# Editing an antibody Fv against the RNA-binding protein Hfq

An arginine on a β-strand is the most distinctive residue of this site on Hfq, an RNA-binding protein from Alphaproteobacteria. Its charged side chain sits among a phenylalanine, a threonine and several aliphatic residues. Nothing was measured in a lab: the structures were predicted, and every effect was judged from a model's view of the interface.

Target sequence: MDSHNVQDVFLSHLHTKRTPVTVFLMNGIRLLGTIDSFDKFSLVLRRDRHSQIVYKHTISTIVPLTVVQLFERQGSPQQGRTLSLRS

Starting Fv: VH: EVQLVESGGGLVQPGGSLRLSCAASGFTIRSNWMSWVRQAPGKGLEWVSLITPYYGLKYYADSVKGRFTISRDNSKNTLYLQMNSLRAEDTAVYYCAREGVLDYYFALDVWGQGTLVTVSS VL: DIQMTQSPSSLSASVGDRVTITCQASQDVSYSLNWYQQKPGKAPKLLIYDASSLHTGVPSRFSGSGSGTDFTFTISSLQPEDIATYYCQQARQIKVTFGQGTKVEIK

Backbone model:
Amino acid sequence: MDSHNVQDVFLSHLHTKRTPVTVFLMNGIRLLGTIDSFDKFSLVLRRDRHSQIVYKHTISTIVPLTVVQLFERQGSPQQGRTLSLRS
Amino acid sequence: EVQLVESGGGLVQPGGSLRLSCAASGFTIRSNWMSWVRQAPGKGLEWVSLITPYYGLKYYADSVKGRFTISRDNSKNTLYLQMNSLRAEDTAVYYCAREGVLDYYFALDVWGQGTLVTVSS
Amino acid sequence: DIQMTQSPSSLSASVGDRVTITCQASQDVSYSLNWYQQKPGKAPKLLIYDASSLHTGVPSRFSGSGSGTDFTFTISSLQPEDIATYYCQQARQIKVTFGQGTKVEIK
């Protein structure tokens, strides 16, 4: 796995799959939403009817709500699992 | 039915250790945000710690960092709080809670009944 | 850390009265503000999430409003079973924080 491509593979997967994520900022704020788009310096995070730009240099961690399989793995049952469906 | 049941509270001397357990039923703790929240007698609520779903990232209040450790055993569907170097100010009812993601917003939507920890000489 | 300040610390009202509790955050929390009810000897119960959304099964007499740093919780017609302490809580940060609570009593 090329370490220079890990970010792009990860973000592209989350974007394509519309996987809900929690974005943890360096200042301790957490943002929940889906990634609408991203480029070298930023991403657009959508939550409900609102979108916001999040600059990558302010991000500590991005945590998907479900297990993410970036590359094919033998025997993994993980696709499509969600944290919790409401109500 | 969704339930959380804490246990393991009791009397302990300052400097001592105690491990709290929180058994979950009706949902899987591995796939949920799980938190500990405490309440000193006659006082308000204070968040203590959380663990994230799946990847298990752990976060702590400054007042307990370095002394408390949150963990889980997914095979037993049980959350734990290991409390070391206990102090009198750690005396509280300790709740475990699920932090649900309700319409893309975080909220503590399931609570246990609480377990009392008393730290005194 | 974001500090949450509730007003008043306690109040006494008659059955049927409108009750209003305010909550102020020390920093912008957007709409990430929840309200909990705690009856004596019981665990807290979620009433309102995202500033204004009623949790499942919560009576419509409860409501919330606000954004940013200033939030309001209202009981439109106080009932005897509403005797409790009410807490606001920001969920904007990983380190969530609660207000100090507002005790509501019947005259």

Binder residues are marked HC (heavy chain) or LC (light chain) and numbered sequentially along each chain, rather than by an antibody scheme. Residues without a prefix belong to Hfq.

In the starting model, that arginine, R30, formed a salt bridge with HC E99 and hydrogen bonds with the backbone of CDR-L3. CDR-H3 covered L32 and reached R47, while CDR-H1 and CDR-H2 lay against T22, F24 and the loop from L65 to V67. Each step was built on, and compared with, the working design, meaning the best one up to that point.

## Step 1: HC S31N + HC E99R + HC L102K

Predicted binding was weaker, and the model could not place the Fv reliably. HC S31 and HC L102 had made no steady contact, but HC E99 had paired with R30. An arginine there would turn attraction into repulsion, a plausible cause that this combination did not isolate.

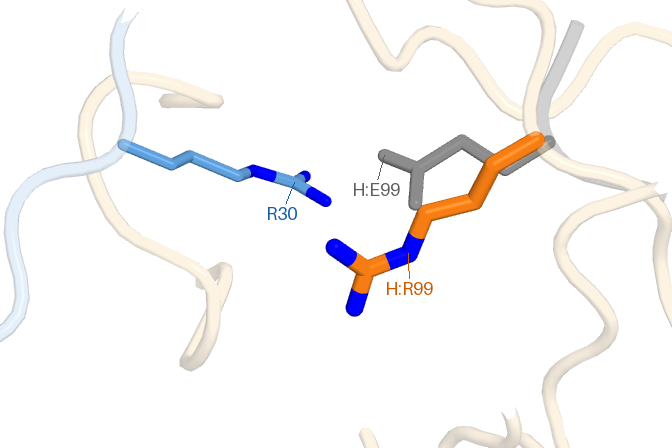
HC E99R overlaid on the earlier design's pose near R30, with the old side chain gray, the new one orange and target residues blue. Here and below, any dashes link polar atoms that lie close in one sampled model; the text counts only contacts that most of the models share.

## Step 2: HC R98N

The calculation saw no real difference, and the edit was not kept. HC R98, at the base of CDR-H3, had no lasting contact with Hfq. The variant's pose was uncertain, however, so this was weak evidence that the position tolerates change.

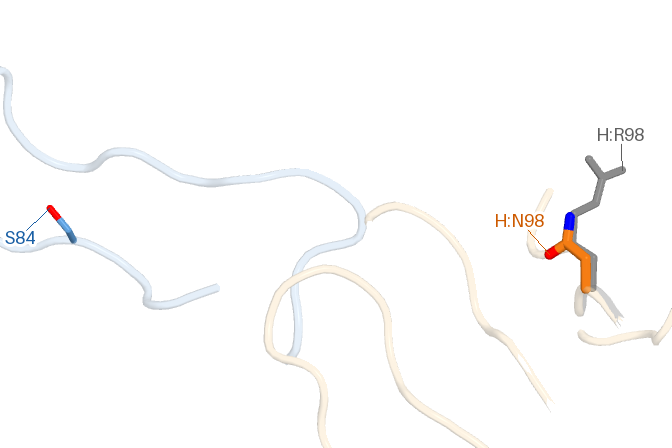
HC R98N, shown with S84 of Hfq.

## Step 3: HC V101Y

This single edit was a predicted loss. The CDR-H3 valine had nestled against L32 and L65, whereas the tyrosine variant had no dependable pose. A long, rigid ring was probably too much for a spot that a compact aliphatic side chain had fitted. The starting Fv remained the working design.

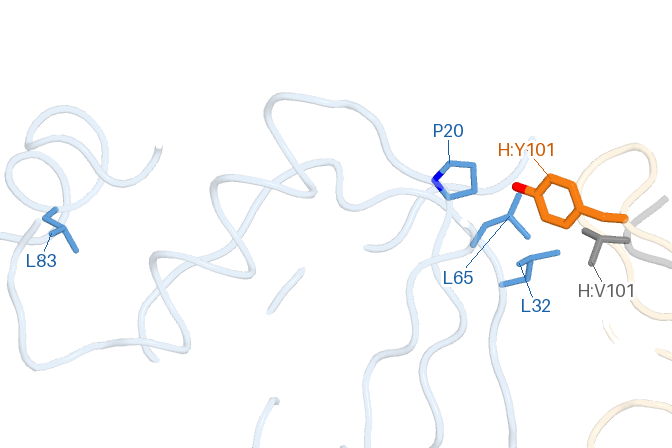
HC V101Y with target residues P20, L32, L65 and L83.

## Step 4: HC W33Y

The Fv became more likely to bind, by the model, and this variant became the working design. Tryptophan in CDR-H1 had rested on T22 and F24. Tyrosine kept that packing, reached L65 and hydrogen-bonded to T22, so a smaller ring with a hydroxyl seemed to suit this partly polar surface. Elsewhere, HC Y105 gained a hydrogen bond to D48.

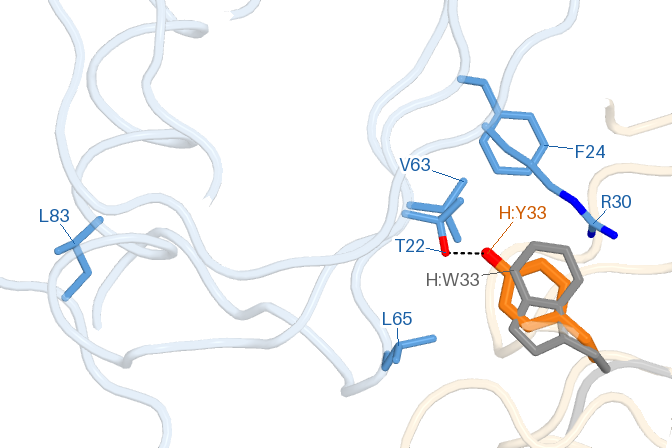
HC W33Y among T22, F24, R30, V63, L65 and L83.

## Step 5: HC F106M + LC R92Y + LC I94P

Predicted binding was much weaker, with no trustworthy pose. HC F106 had covered T22, R30 and L32, while LC R92 and LC I94 had bonded backbone to backbone with R30 and G28, respectively. Proline lacks an amide hydrogen and restricts the main chain, so it may have disrupted that pairing. Losing the phenylalanine ring could also have mattered.

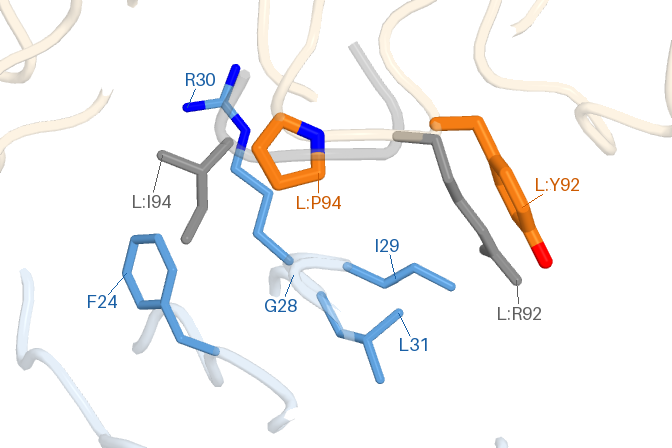
LC I94P and LC R92Y alongside F24, G28, I29, R30 and L31.

## Step 6: HC V101I + LC Q93V + LC I94T

The prediction hardly moved, so the working design stood. HC I101 kept the packing on L32 and L65, and LC T94 retained F24 and the backbone bond to G28. LC V93 picked up I29 but lost glutamine's backbone bond to R30. Farther away, HC Y55 gained a hydrogen bond to the V68 backbone and HC Y105 lost its bond to D48, so gains and losses may have cancelled.

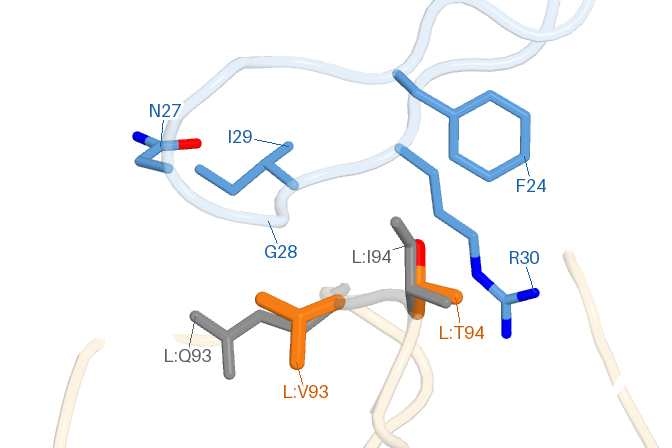
LC I94T and LC Q93V beside F24, N27, G28, I29 and R30.

## Step 7: HC Y54N + HC E99N + LC I94E

The calculation strongly disfavored this set and settled on no clear pose. The edits removed the CDR-H2 ring lying on T66 and V67, neutralized the partner of R30, and put a charge where isoleucine had touched F24. Any of these could have been costly.

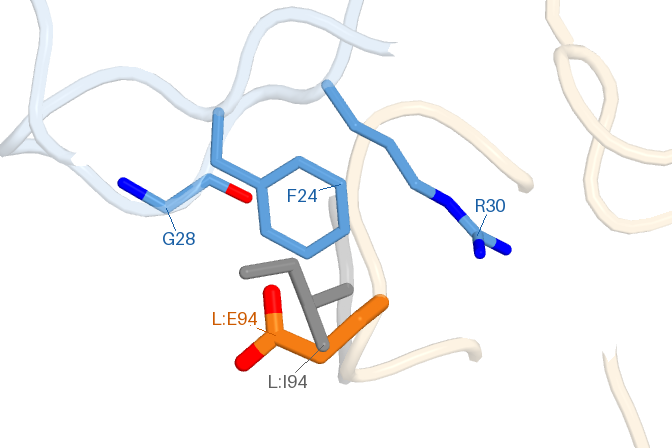
LC I94E overlaid on the earlier design's pose, with F24, G28 and R30.

## Step 8: HC Y104L

Predicted binding was essentially unchanged, and the edit was not carried forward. Although this CDR-H3 tyrosine had touched Hfq in the starting model, it had no steady contact in the working design. Neither did leucine, which fitted the neutral result.

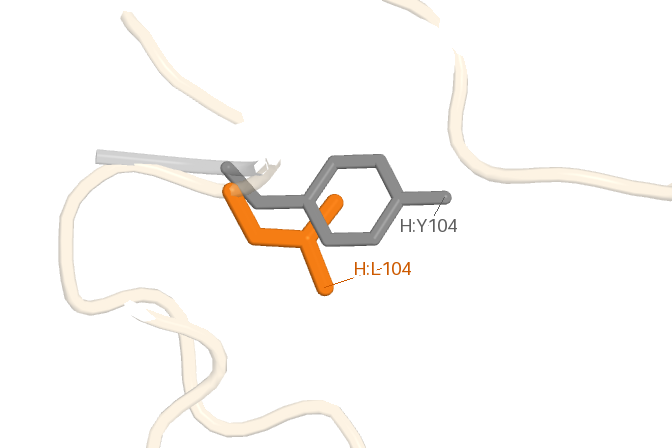
HC Y104L, with no target residue near enough to be drawn.

## Step 9: HC Y59L + HC V101F + LC R92F

A large predicted loss followed, and the pose became unreliable. HC Y59 had packed against F24, and LC R92 against I29 while pairing with the R30 backbone. Phenylalanine at HC 101 echoed the ring disfavored in step 3, making crowding near L32 and L65 one reasonable suspect.

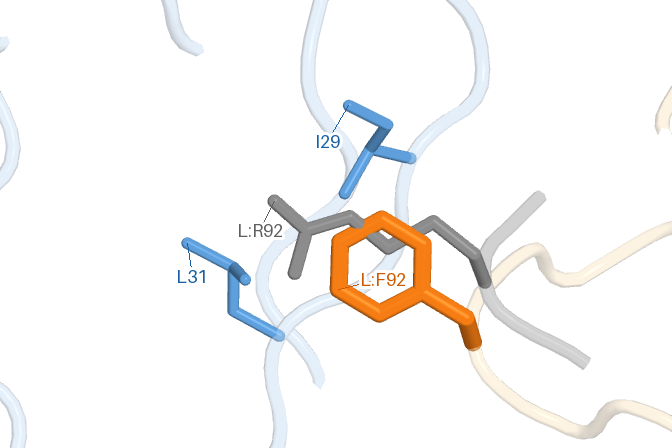
LC R92F next to I29 and L31.

## Step 10: LC A91L

This variant was less likely to bind, by the model. The backbone of LC A91 had hydrogen-bonded to R30, but leucine only grazed that arginine. Since leucine offers the same backbone groups, its bulk probably kept this part of CDR-L3 from approaching closely enough.

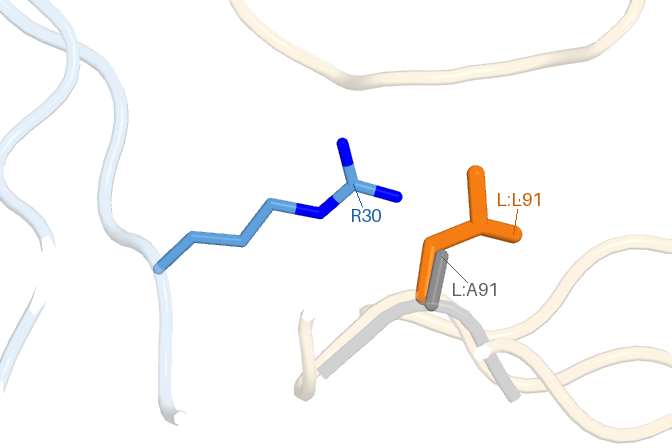
LC A91L beside R30.

## Step 11: HC E99V + HC V101Y + HC F106H

Predicted binding fell sharply, leaving no convincing pose. Within CDR-H3, valine removed the charge facing R30, tyrosine repeated the edit from step 3, and histidine put a smaller, more polar ring where phenylalanine had covered T22, R30 and L32. Their separate costs could not be resolved.

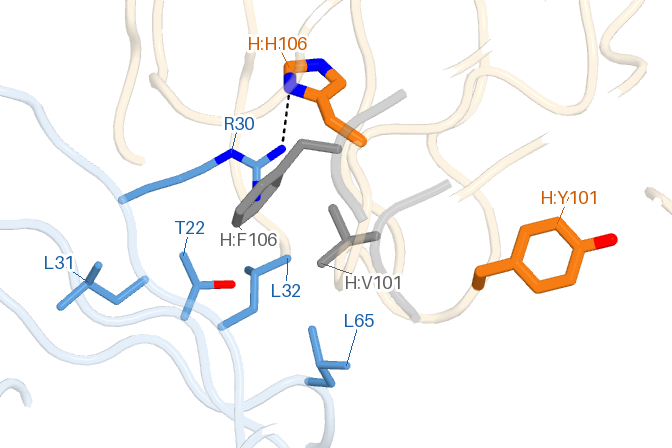
HC F106H and HC V101Y with T22, R30, L31, L32 and L65.

## Step 12: HC Y55L + HC L102T + LC V96L

The combination was disfavored by the calculation. HC 55 traded a glancing contact with P64 for equally light ones along T61 to V63, and LC 96 still only brushed R30. HC 102 lost its packing on P20. HC V101 also let go of L32, and HC Y105 of R47 and D48, suggesting a less well seated CDR-H3.

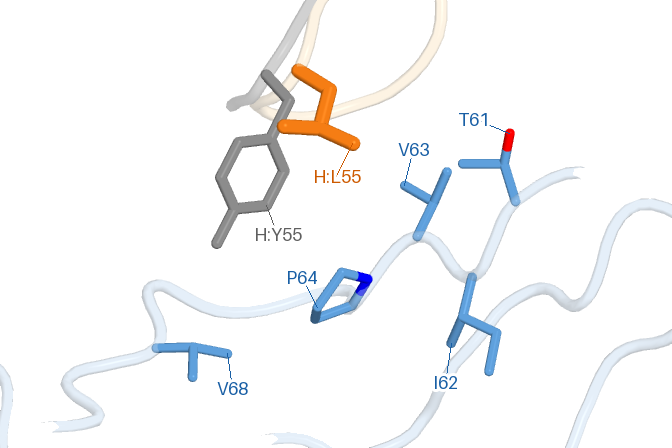
HC Y55L near T61, I62, V63, P64 and V68.

## Step 13: HC Y55F + HC F106Y + LC V96R

The Fv was far less likely to bind, by the model, and its placement was uncertain. HC Y55 had only skimmed P64, while HC F106 had been closely packed. LC V96R brought a long, positive side chain near R30, so repulsion was possible, as was crowding from the new hydroxyl at HC 106.

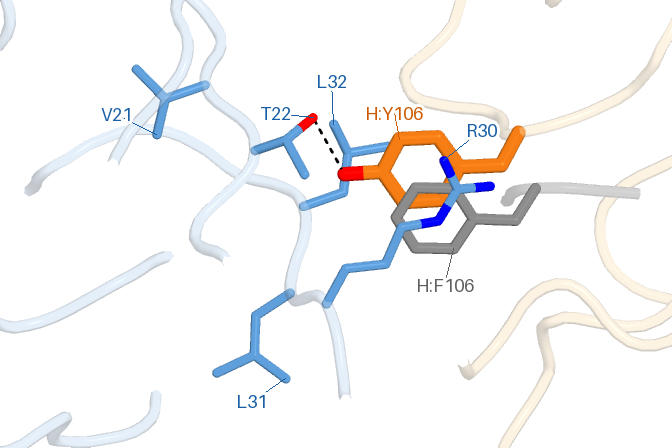
HC F106Y with V21, T22, R30, L31 and L32.

## Step 14: HC V101L + HC F106Y + LC I94V

The result was a predicted loss. HC Y106 kept the phenylalanine's packing and added a hydrogen bond to T22, and LC V94 preserved most of isoleucine's contacts. However, HC L101 touched L65 without L32, and LC Q93 lost its backbone bond to R30. The new hydrogen bond apparently did not offset those changes.

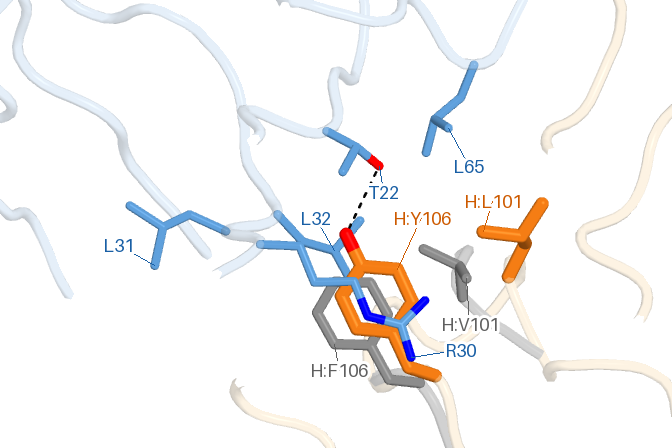
HC F106Y and HC V101L against T22, R30, L31, L32 and L65.

## Step 15: HC Y33W + HC T52I + HC G100L

The calculation rated this about level with the working design, which stayed in place. Restoring tryptophan gave up the T22 hydrogen bond and the L65 contact, and HC Y105 lost D48. Isoleucine at HC 52 packed on F24 and V63, which threonine had only brushed, perhaps compensating for the reversal. HC 100 had no steady contact before or after.

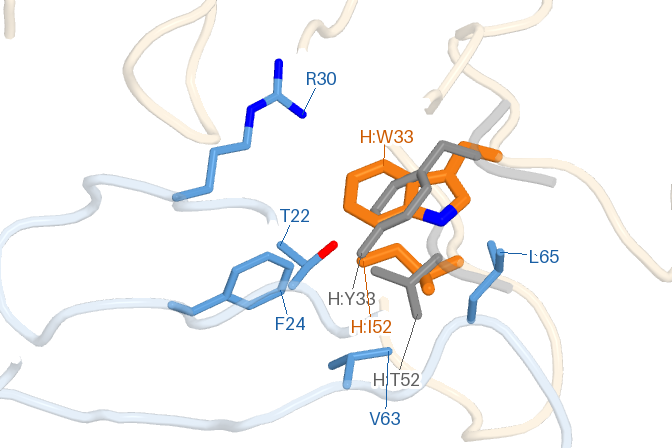
HC Y33W and HC T52I with T22, F24, R30, V63 and L65.

## Step 16: HC L102I + HC Y105R + LC I94T

Predicted binding was stronger, and all three edits entered the working design. HC Y105 had packed on L32 and R47 and hydrogen-bonded to D48. Arginine gave up L32 but formed a salt bridge with D48, still lying against R47 despite their like charges. HC I102 lost P20, while LC T94 kept F24 and the G28 backbone bond. The salt bridge was an appealing explanation, though it was never tested alone.

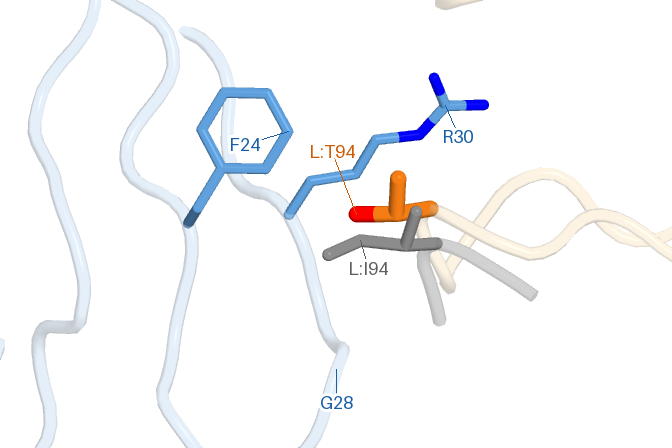
LC I94T with F24, G28 and R30.

## Step 17: HC Y54I + HC L57I + HC D103N

There was no clear predicted gain or loss, and the edits were dropped. In CDR-H2, HC I54 held T66 and V67 but lost L65, while HC 57 loosened its contact with T61. HC 103 stayed marginal to R47 with or without its charge. This edge of the interface seemed fairly forgiving.

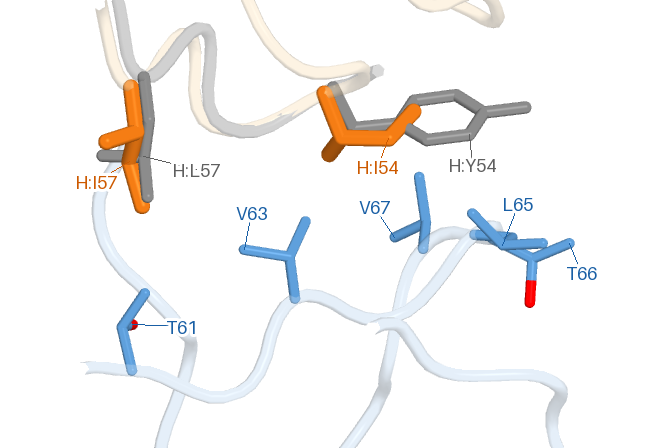
HC Y54I and HC L57I along T61, V63, L65, T66 and V67.

## Step 18: HC V101I + HC Y104L + LC S53T

The calculation favored this set, and it was kept. HC V101 had been packing only on L32, and isoleucine's extra carbon extended that to L65. HC L104 shed tyrosine's contacts with P20, L32 and G33, but stayed against R47 and gained a backbone hydrogen bond to it. LC 53, in CDR-L2, made no steady contact either way. Both HC edits had appeared in neutral steps, so the gain may have depended on their pairing or on the changes from step 16.

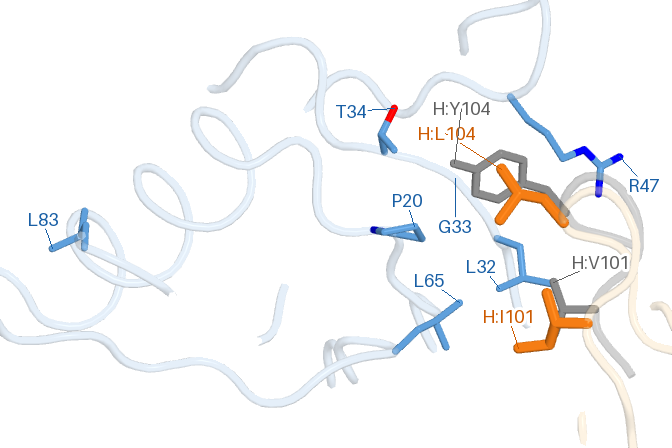
HC Y104L and HC V101I with P20, L32, G33, T34, R47, L65 and L83.

## The final design

Step 18 gave the best design overall, carrying HC W33Y + HC V101I + HC L102I + HC Y104L + HC Y105R + LC S53T + LC I94T. Its predicted binding was much stronger than the starting Fv's, although confidence in the modelled interface was only moderate.

Final Fv: VH: EVQLVESGGGLVQPGGSLRLSCAASGFTIRSNYMSWVRQAPGKGLEWVSLITPYYGLKYYADSVKGRFTISRDNSKNTLYLQMNSLRAEDTAVYYCAREGIIDLRFALDVWGQGTLVTVSS VL: DIQMTQSPSSLSASVGDRVTITCQASQDVSYSLNWYQQKPGKAPKLLIYDASTLHTGVPSRFSGSGSGTDFTFTISSLQPEDIATYYCQQARQTKVTFGQGTKVEIK

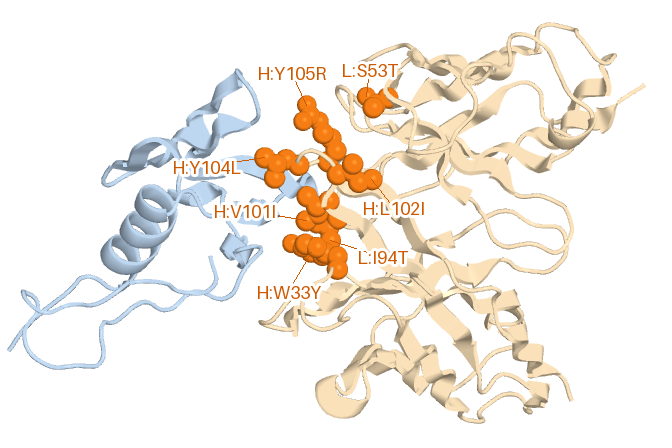
The whole final complex, with Hfq pale blue, the Fv pale orange and side chains that differ from the start shown as orange spheres.

## What this target wants from a binder

Around R30, the predictions favored an acidic partner at HC 99, phenylalanine at HC 106, and a CDR-L3 backbone close enough to hydrogen-bond with R30 and G28. Alanine suited LC 91 better than leucine, and either isoleucine or threonine served at LC 94.

On the neighboring surface, they favored tyrosine at HC 33, bonding to T22 and packing on F24 and L65, and a compact β-branched residue at HC 101 against L32 and L65. Arginine at HC 105 facing D48 and leucine at HC 104 beside R47 belonged to favored combinations, without individual proof.

The clearest things to avoid were tyrosine at HC 101 and leucine at LC 91, each disfavored on its own. Every variant that replaced HC E99, HC F106 or LC R92, or put proline or glutamate at LC 94, was also a predicted loss, though always alongside other edits.